# Designing a minibinder for a Cenarchaeum methyltransferase

Our target was methylated-DNA--[protein]-cysteine S-methyltransferase from an unclassified Cenarchaeum.

Target sequence: MNNAERVYKKLMEVPSGMVVSYGELARAAGMVNGSRAVGRIMSRNPYPGIVPCHRVIMSDGKLGGYGYGGTNVKANMLQKEGVPIEGNRVRDKTRIYYFPD

Starting binder: QKIKDLSKEEKLKLLENLKKEAEENEKKGNKKKKAQEIINRFAKAVKEIFGEKQLNSHLNFIKMIGLKEAISIIIMAFKQMQ

Structure prediction before any mutation:
Amino acid sequence: MNNAERVYKKLMEVPSGMVVSYGELARAAGMVNGSRAVGRIMSRNPYPGIVPCHRVIMSDGKLGGYGYGGTNVKANMLQKEGVPIEGNRVRDKTRIYYFPD
Amino acid sequence: QKIKDLSKEEKLKLLENLKKEAEENEKKGNKKKKAQEIINRFAKAVKEIFGEKQLNSHLNFIKMIGLKEAISIIIMAFKQMQ
């Protein structure tokens, strides 16, 4: 199983209404210092909205970029899922998903 | 037949059968013509079941992760759409 497959499988575990950091997703996929690699893997997702790469955010709560229409589109998708967005940031820490080990 | 008109159970079966065909083709030497046929049917199914967005490329994703693995990810997504 390659890194991209592990990342997408873990991403599918993140429920609607929650978000996950690039770093936590990389960690759960078994990647060492993998945040940038996860970003590249997310940018190649051909199924935006179906495979939920919009749920992946920066560790400080910033949404970051979204190659399927920009950060506003990402914010709108998260808001529709019930995630409060303030200044392109998720501030509600209860929305941050951590994989069980 | 129109895939969008199938029941949830029928759509899932269609996706599982595509995955099985991809696995079998891989074991039989991974013939390019058969793989492309499966890719085309997979792309059609995703479009009709999920309303696929424009500008996506299935080929780059399949190259990155594998054909049967890509179908597996979509099966997981479909199961979550309850």

Every structure and change in binding that I describe was predicted by a computational model, not measured.

## The nonpolar contacts around target Y8 and Y47

Trial 1, V46Y/I73G, was predicted to weaken binding. In the starting binder, V46 on helix 2 rested against target Y47, and I73 on helix 4 lay against target Y8 and K9. The model could not place the variant with confidence, so I cannot give you its contacts. Tyrosine may have crowded one spot while glycine emptied the other.

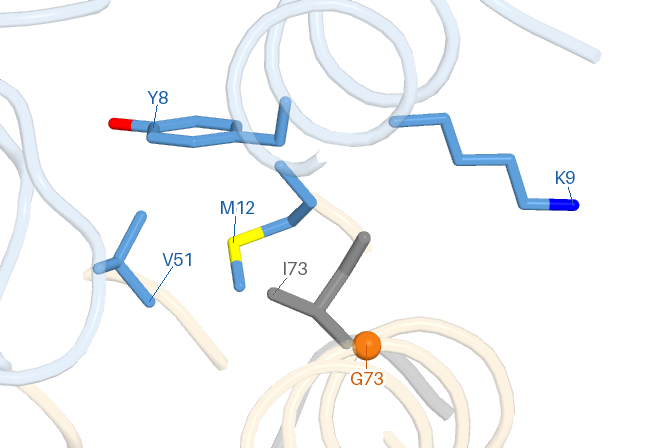
I73G near target Y8, K9, M12 and V51, with the variant laid onto the earlier pose; the old side chain is gray, the new one orange and target residues blue. Only one of the repeated predictions is pictured each time, with dashes for its possible hydrogen bonds; a bond that most other predictions lack is treated as absent in the text.

Trial 2, V46W/I65S, also ranked worse than the start. Binder I65, on helix 3, had touched target A4, E5 and Y8, and no reliable arrangement emerged after the change. Serine offered those residues little nonpolar surface, and tryptophan put a large ring where valine had met target Y47. Either could have been responsible.

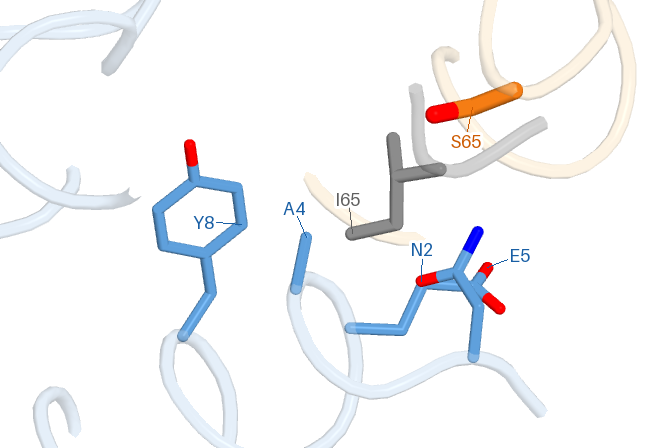
I65S beside target N2, A4, E5 and Y8.

With F42D/M64Q, trial 3 gave a poorer predicted binder. F42, on binder helix 2, had leaned on target Y47. M64, on helix 3, had nestled against target A4, Y8 and R44, its backbone hydrogen-bonded to target N2. The variant's position was uncertain, perhaps because a charge and an amide cost more to take out of water than the greasy groups they replaced.

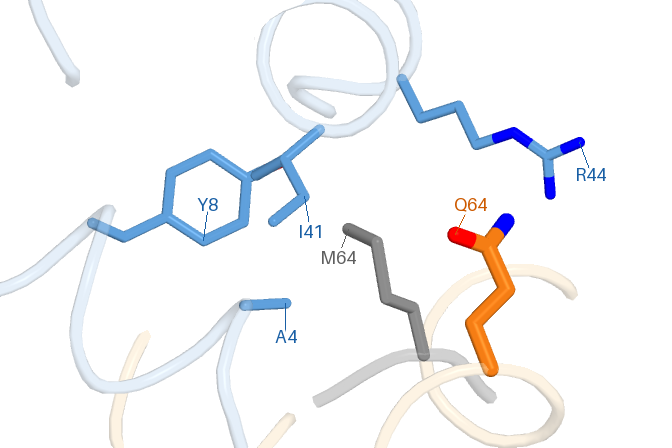
M64Q among target A4, Y8, I41 and R44.

Trial 4 put A77I/Q80S into helix 4, for a predicted loss. Binder A77 had sat against target I50, and binder Q80 had hydrogen-bonded to the backbone of target M12. The model found no dependable fit afterward. Isoleucine may have been too bulky, or serine too short to reach that backbone.

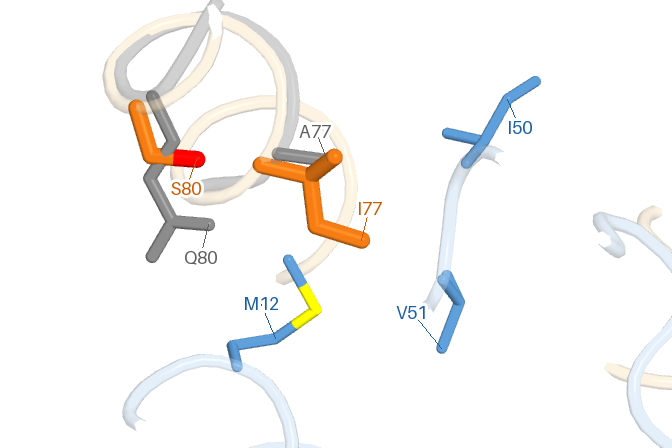
A77I/Q80S laid onto the earlier pose, with target M12, I50 and V51.

Trial 5, N17D/I65V, ranked about level with the start and was not kept. Position 17, on binder helix 1, had no stable target contact in either form. Valine at 65 still met target A4, E5 and Y8, although binder I73 lost touch with target K9. A smaller side chain with the same branching as isoleucine apparently sufficed.

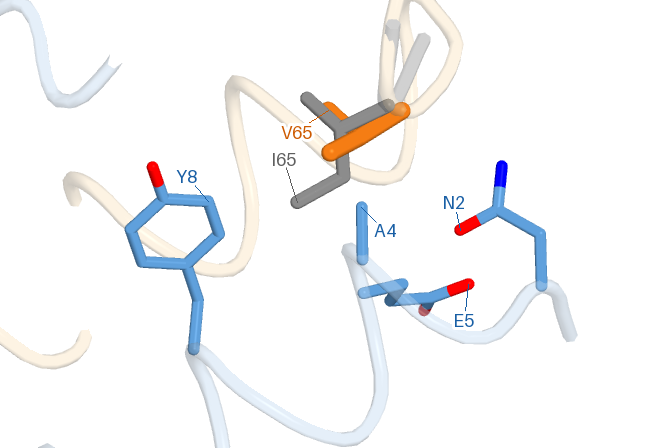
I65V with target N2, A4, E5 and Y8.

In trial 6, S57M/F61V made the design less likely to bind, by the model. On binder helix 3, S57 had only grazed target P46, whereas F61 had spanned target Y8, P46 and Y47. The variant could not be placed reliably. I suspect valine could not cover what the ring had covered, but the methionine may have mattered too.

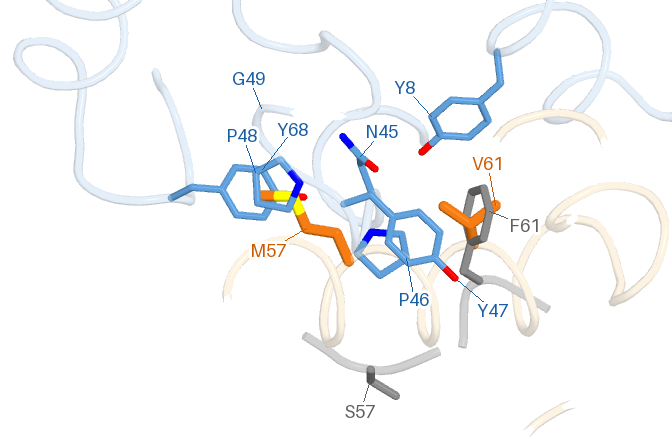
S57M/F61V laid onto the earlier pose, near target residues including Y8, P46 and Y47.

Trial 7, I65L/I73V, ranked worse. Both binder isoleucines had rested on the target helix carrying Y8, and their replacements left the complex uncertain. Notice how conservative these substitutions were: leucine moved a branch, and valine removed a carbon. That suggested that shape mattered here as well as hydrophobicity.

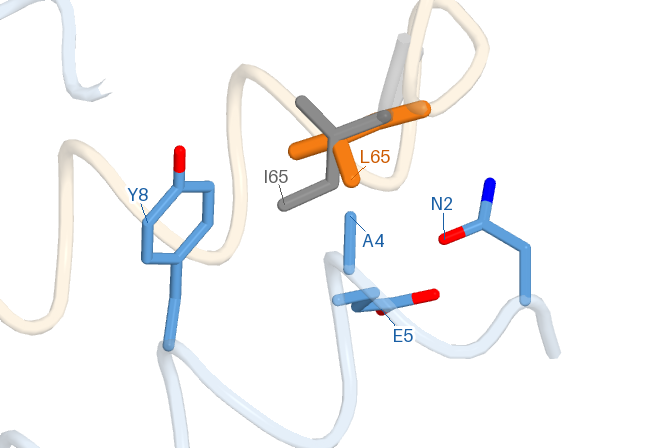
I65L next to target N2, A4, E5 and Y8.

## The periphery and the edge by target P46

Trial 8, K11R, left predicted binding essentially unchanged. This position on binder helix 1 kept its positive charge, and neither side chain made lasting contact with the target. The start remained the best design so far.

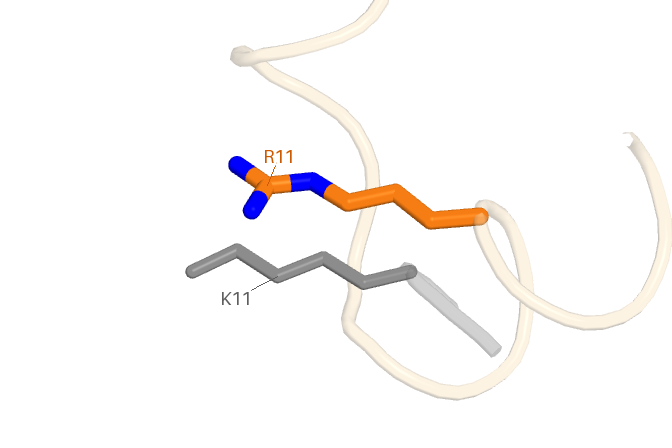
K11R, with no target residue close enough to draw.

Trial 9, S57G, was predicted to strengthen binding and became the best design so far. Serine and glycine alike only brushed target P46, so their contacts did not explain the gain. Glycine may have let the backbone adjust near the start of binder helix 3, but that is a guess.

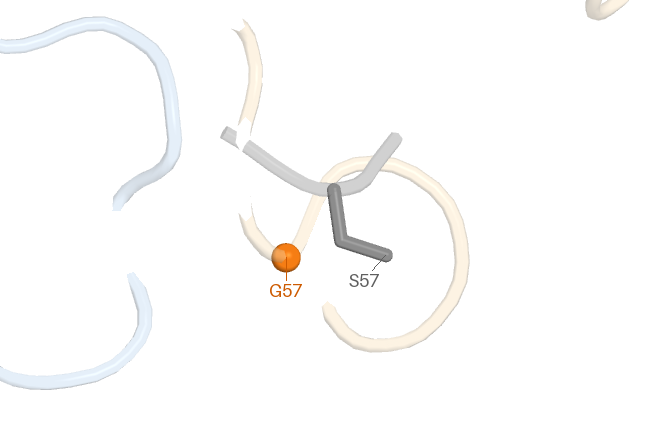
S57G, with no target residue within drawing distance.

## Along the target helix from A4 to M12

Trial 10 added I65L/Q80N to the S57G design and ranked far worse. By then binder I65 lay against target A4 and E5, while binder Q80 still bonded to the backbone of target M12. No trustworthy complex came out. Asparagine kept the amide but shortened its reach, and leucine at 65 had now appeared in two losses, though never alone.

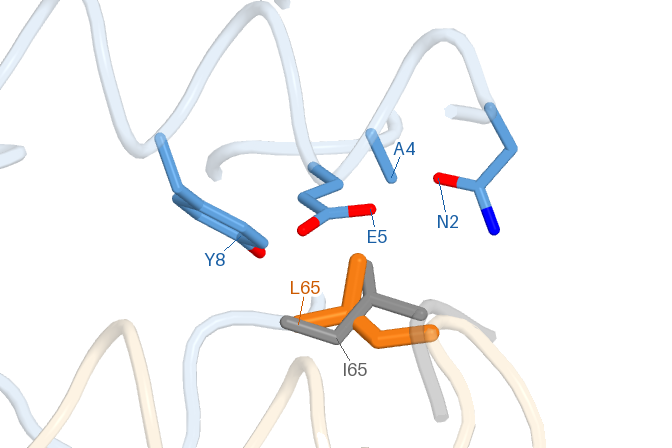
I65L facing target N2, A4, E5 and Y8.

M64S/I65P, in trial 11, brought a large predicted loss. These neighbors on binder helix 3 had together covered target A4, E5, Y8 and R44, and without them the model could not settle on a placement. Serine removed most of a long nonpolar side chain. Proline, lacking a backbone NH, may also have distorted the helix.

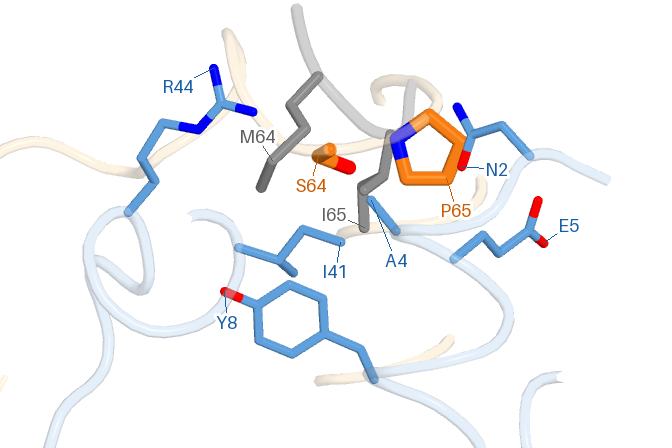
M64S/I65P laid onto the earlier pose, with target N2, A4, E5, Y8, I41 and R44.

Trial 12, L6M/E69S, gave a large predicted gain, and both substitutions were carried forward. Position 6, in a binder loop, had no steady contact before or after. On helix 4, however, binder E69 had held its negative charge close to that of target E5. Serine stayed in contact with E5 and hydrogen-bonded to it. Trading repulsion for a hydrogen bond was the likeliest explanation, although E69S was never tested alone.

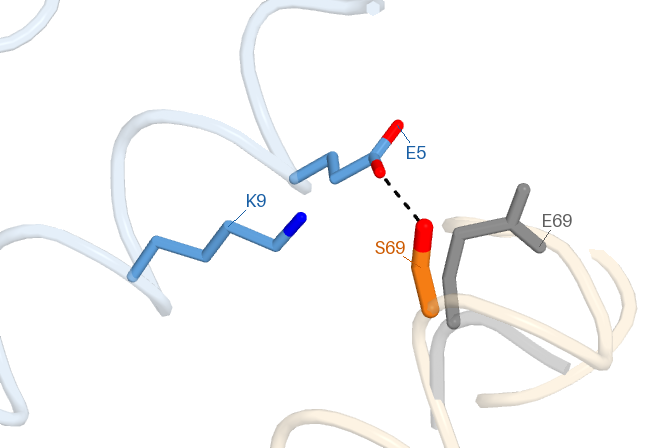
E69S beside target E5 and K9.

## Around target R44 and the Y47 loop

Trial 13, F61V/Q80M, produced a far poorer predicted binder than the best design so far. It removed the ring that bridged target Y8, P46 and Y47, along with the amide that bonded to target M12's backbone. The new contacts could not be assigned with confidence. Valine at 61 had again accompanied a loss, but methionine's inability to donate that hydrogen bond could also have contributed.

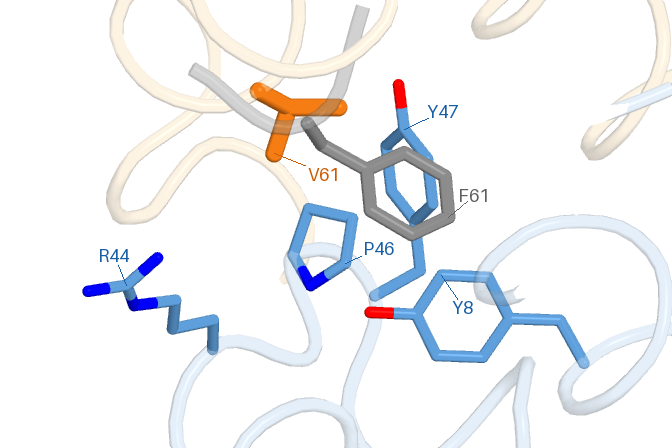
F61V among target Y8, R44, P46 and Y47.

In trial 14, K28E/V46M ranked better, and the pair joined the best design so far. Position 28, on binder helix 1, made no stable contact with either charge. Methionine at 46 lay against target Y47, as valine had. A longer, flexible chain may have fitted that ring better than valine or the rigid aromatics tried earlier, though an indirect effect of K28E remained possible.

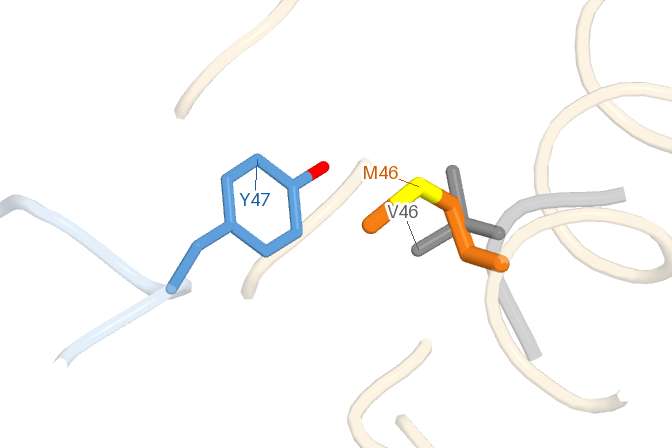
V46M next to target Y47.

Trial 15, H58V/M64Q, was predicted to weaken binding. On binder helix 3, H58 had both pressed against target Y47 and hydrogen-bonded to it, while valine offered only a backbone hydrogen bond. Glutamine at 64 kept the backbone bond to target N2 and the contact with target R44, and added hydrogen bonds to target Y8 and the R44 backbone. It lost methionine's packing against target A4 and Y8.

Elsewhere, binder Q54 gained contacts with target Y47 and I50, including a backbone hydrogen bond to Y47, and binder I73 lost target V51. The new hydrogen bonds apparently did not repay the lost packing.

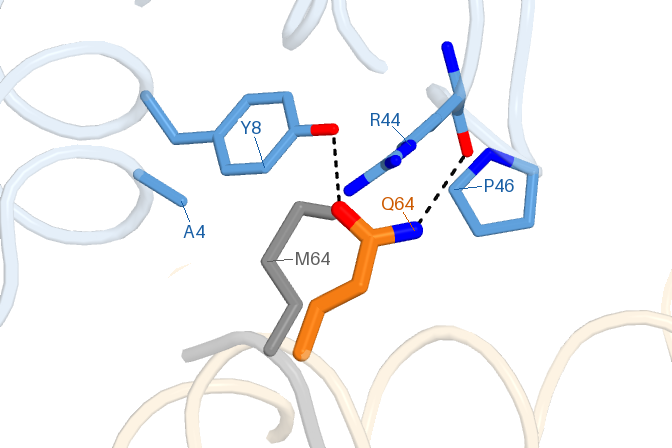
M64Q with target A4, Y8, R44 and P46.

Trial 16, Q54A, ranked worse. In this binder loop, glutamine had skimmed target P46, and alanine just reached target Y47. The clearer change lay nearby, where binder H58 no longer packed against Y47. So the glutamine may have supported the interface indirectly.

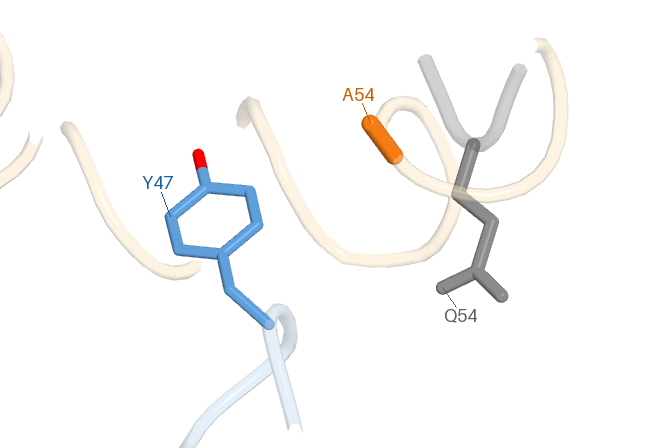
Q54A near target Y47, with the old binder laid onto the new pose.

Trial 17, E16Q/Q54A, was likewise a predicted loss. Position 16, on binder helix 1, had no lasting contact either way, and alanine at 54 lightly touched target P46 and Y47. This time binder H58 did not lose its packing. The result agreed with a preference for glutamine at 54, but the contacts did not explain it.

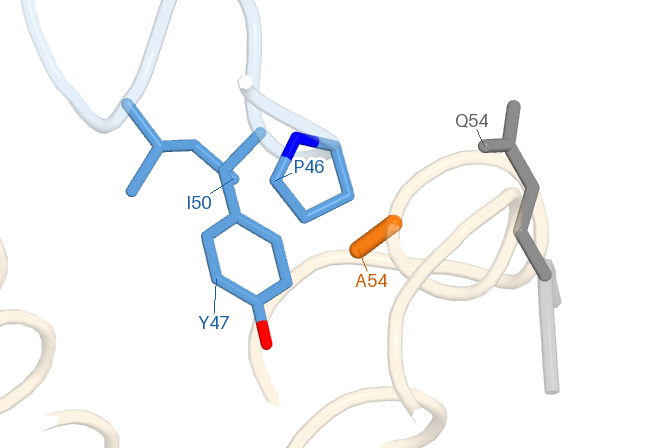
Q54A near target P46, Y47 and I50, with the old binder laid onto the new pose.

## Across the surface from target Y8 to V51

With M46W/M64I, trial 18 was far less likely to bind, by the model. Binder M46 had met target Y47, and binder M64 had fitted against target A4, Y8 and R44. The variant had no convincing placement. Both replacements were hydrophobic, so the trouble may have been shape: a broad ring or an early branch in place of a slender chain.

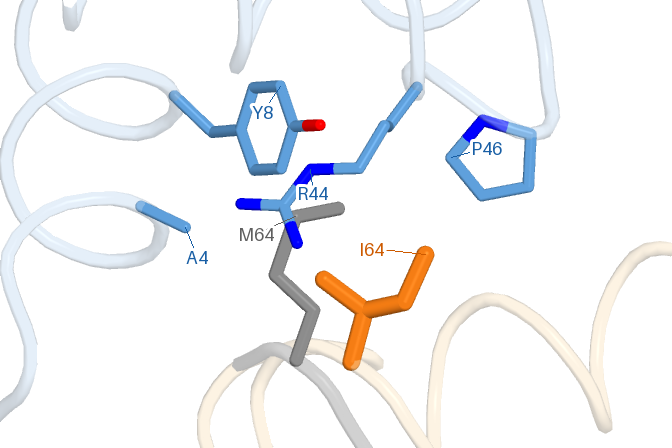
M64I beside target A4, Y8, R44 and P46.

Trial 19, I73L/I74M on helix 4, ranked far worse. Leucine at 73 kept isoleucine's contacts with target Y8, M12 and V51 but lost K9. Position 74 still touched target Y47, while binder A77 lost target I50. These modest changes hardly explained so large a predicted loss, although they may have reflected a poorer seating of the helix.

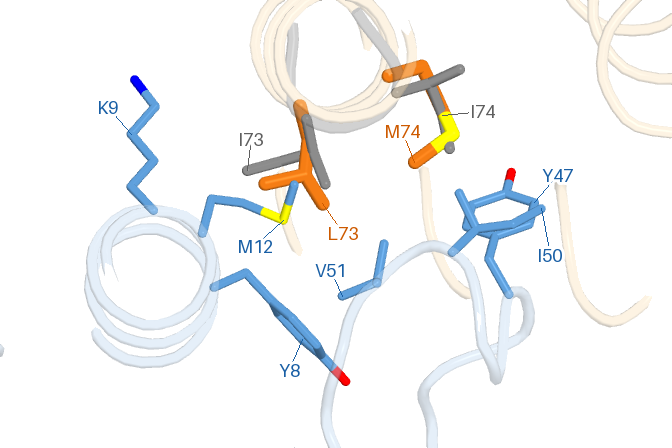
I73L/I74M with target Y8, K9, M12, Y47, I50 and V51.

## The whole interface

The best design overall came from trial 14. It carried L6M/K28E/V46M/S57G/E69S, ranked far better than the start, and had a confidently predicted interface.

Final binder: QKIKDMSKEEKLKLLENLKKEAEENEKEGNKKKKAQEIINRFAKAMKEIFGEKQLNGHLNFIKMIGLKSAISIIIMAFKQMQ

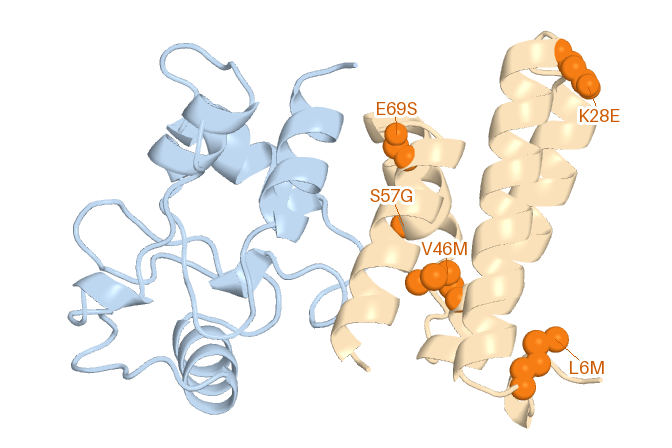
The final complex, with the target pale blue, the binder pale orange and side chains that differ from the start as orange spheres.

So what did this target want from a binder? The predictions favored a closely fitted nonpolar surface. Binder M46, H58, F61 and I74 gathered around target Y47, with the histidine adding a hydrogen bond. Target Y8 was met by the binder's aromatic F61, flexible M64 and branched I73. Beside them, position 65 suited isoleucine or valine, and binder F50, E52 and the small A77 met target I50.

At the edges, the favored design had a small, neutral hydrogen-bond donor at 69 opposite target E5, and a glutamine at 80 long enough to reach the backbone of target M12. Single substitutions favored glycine over serine at binder position 57, and glutamine over alanine at 54.

The predictions argued against an acid facing target E5, large rings at binder position 46, and smaller, more polar or differently branched residues in the central contacts, with valine at 65 a tolerated exception. Most of these lessons came from paired substitutions, so I would trust the overall pattern more than the verdict on any one residue.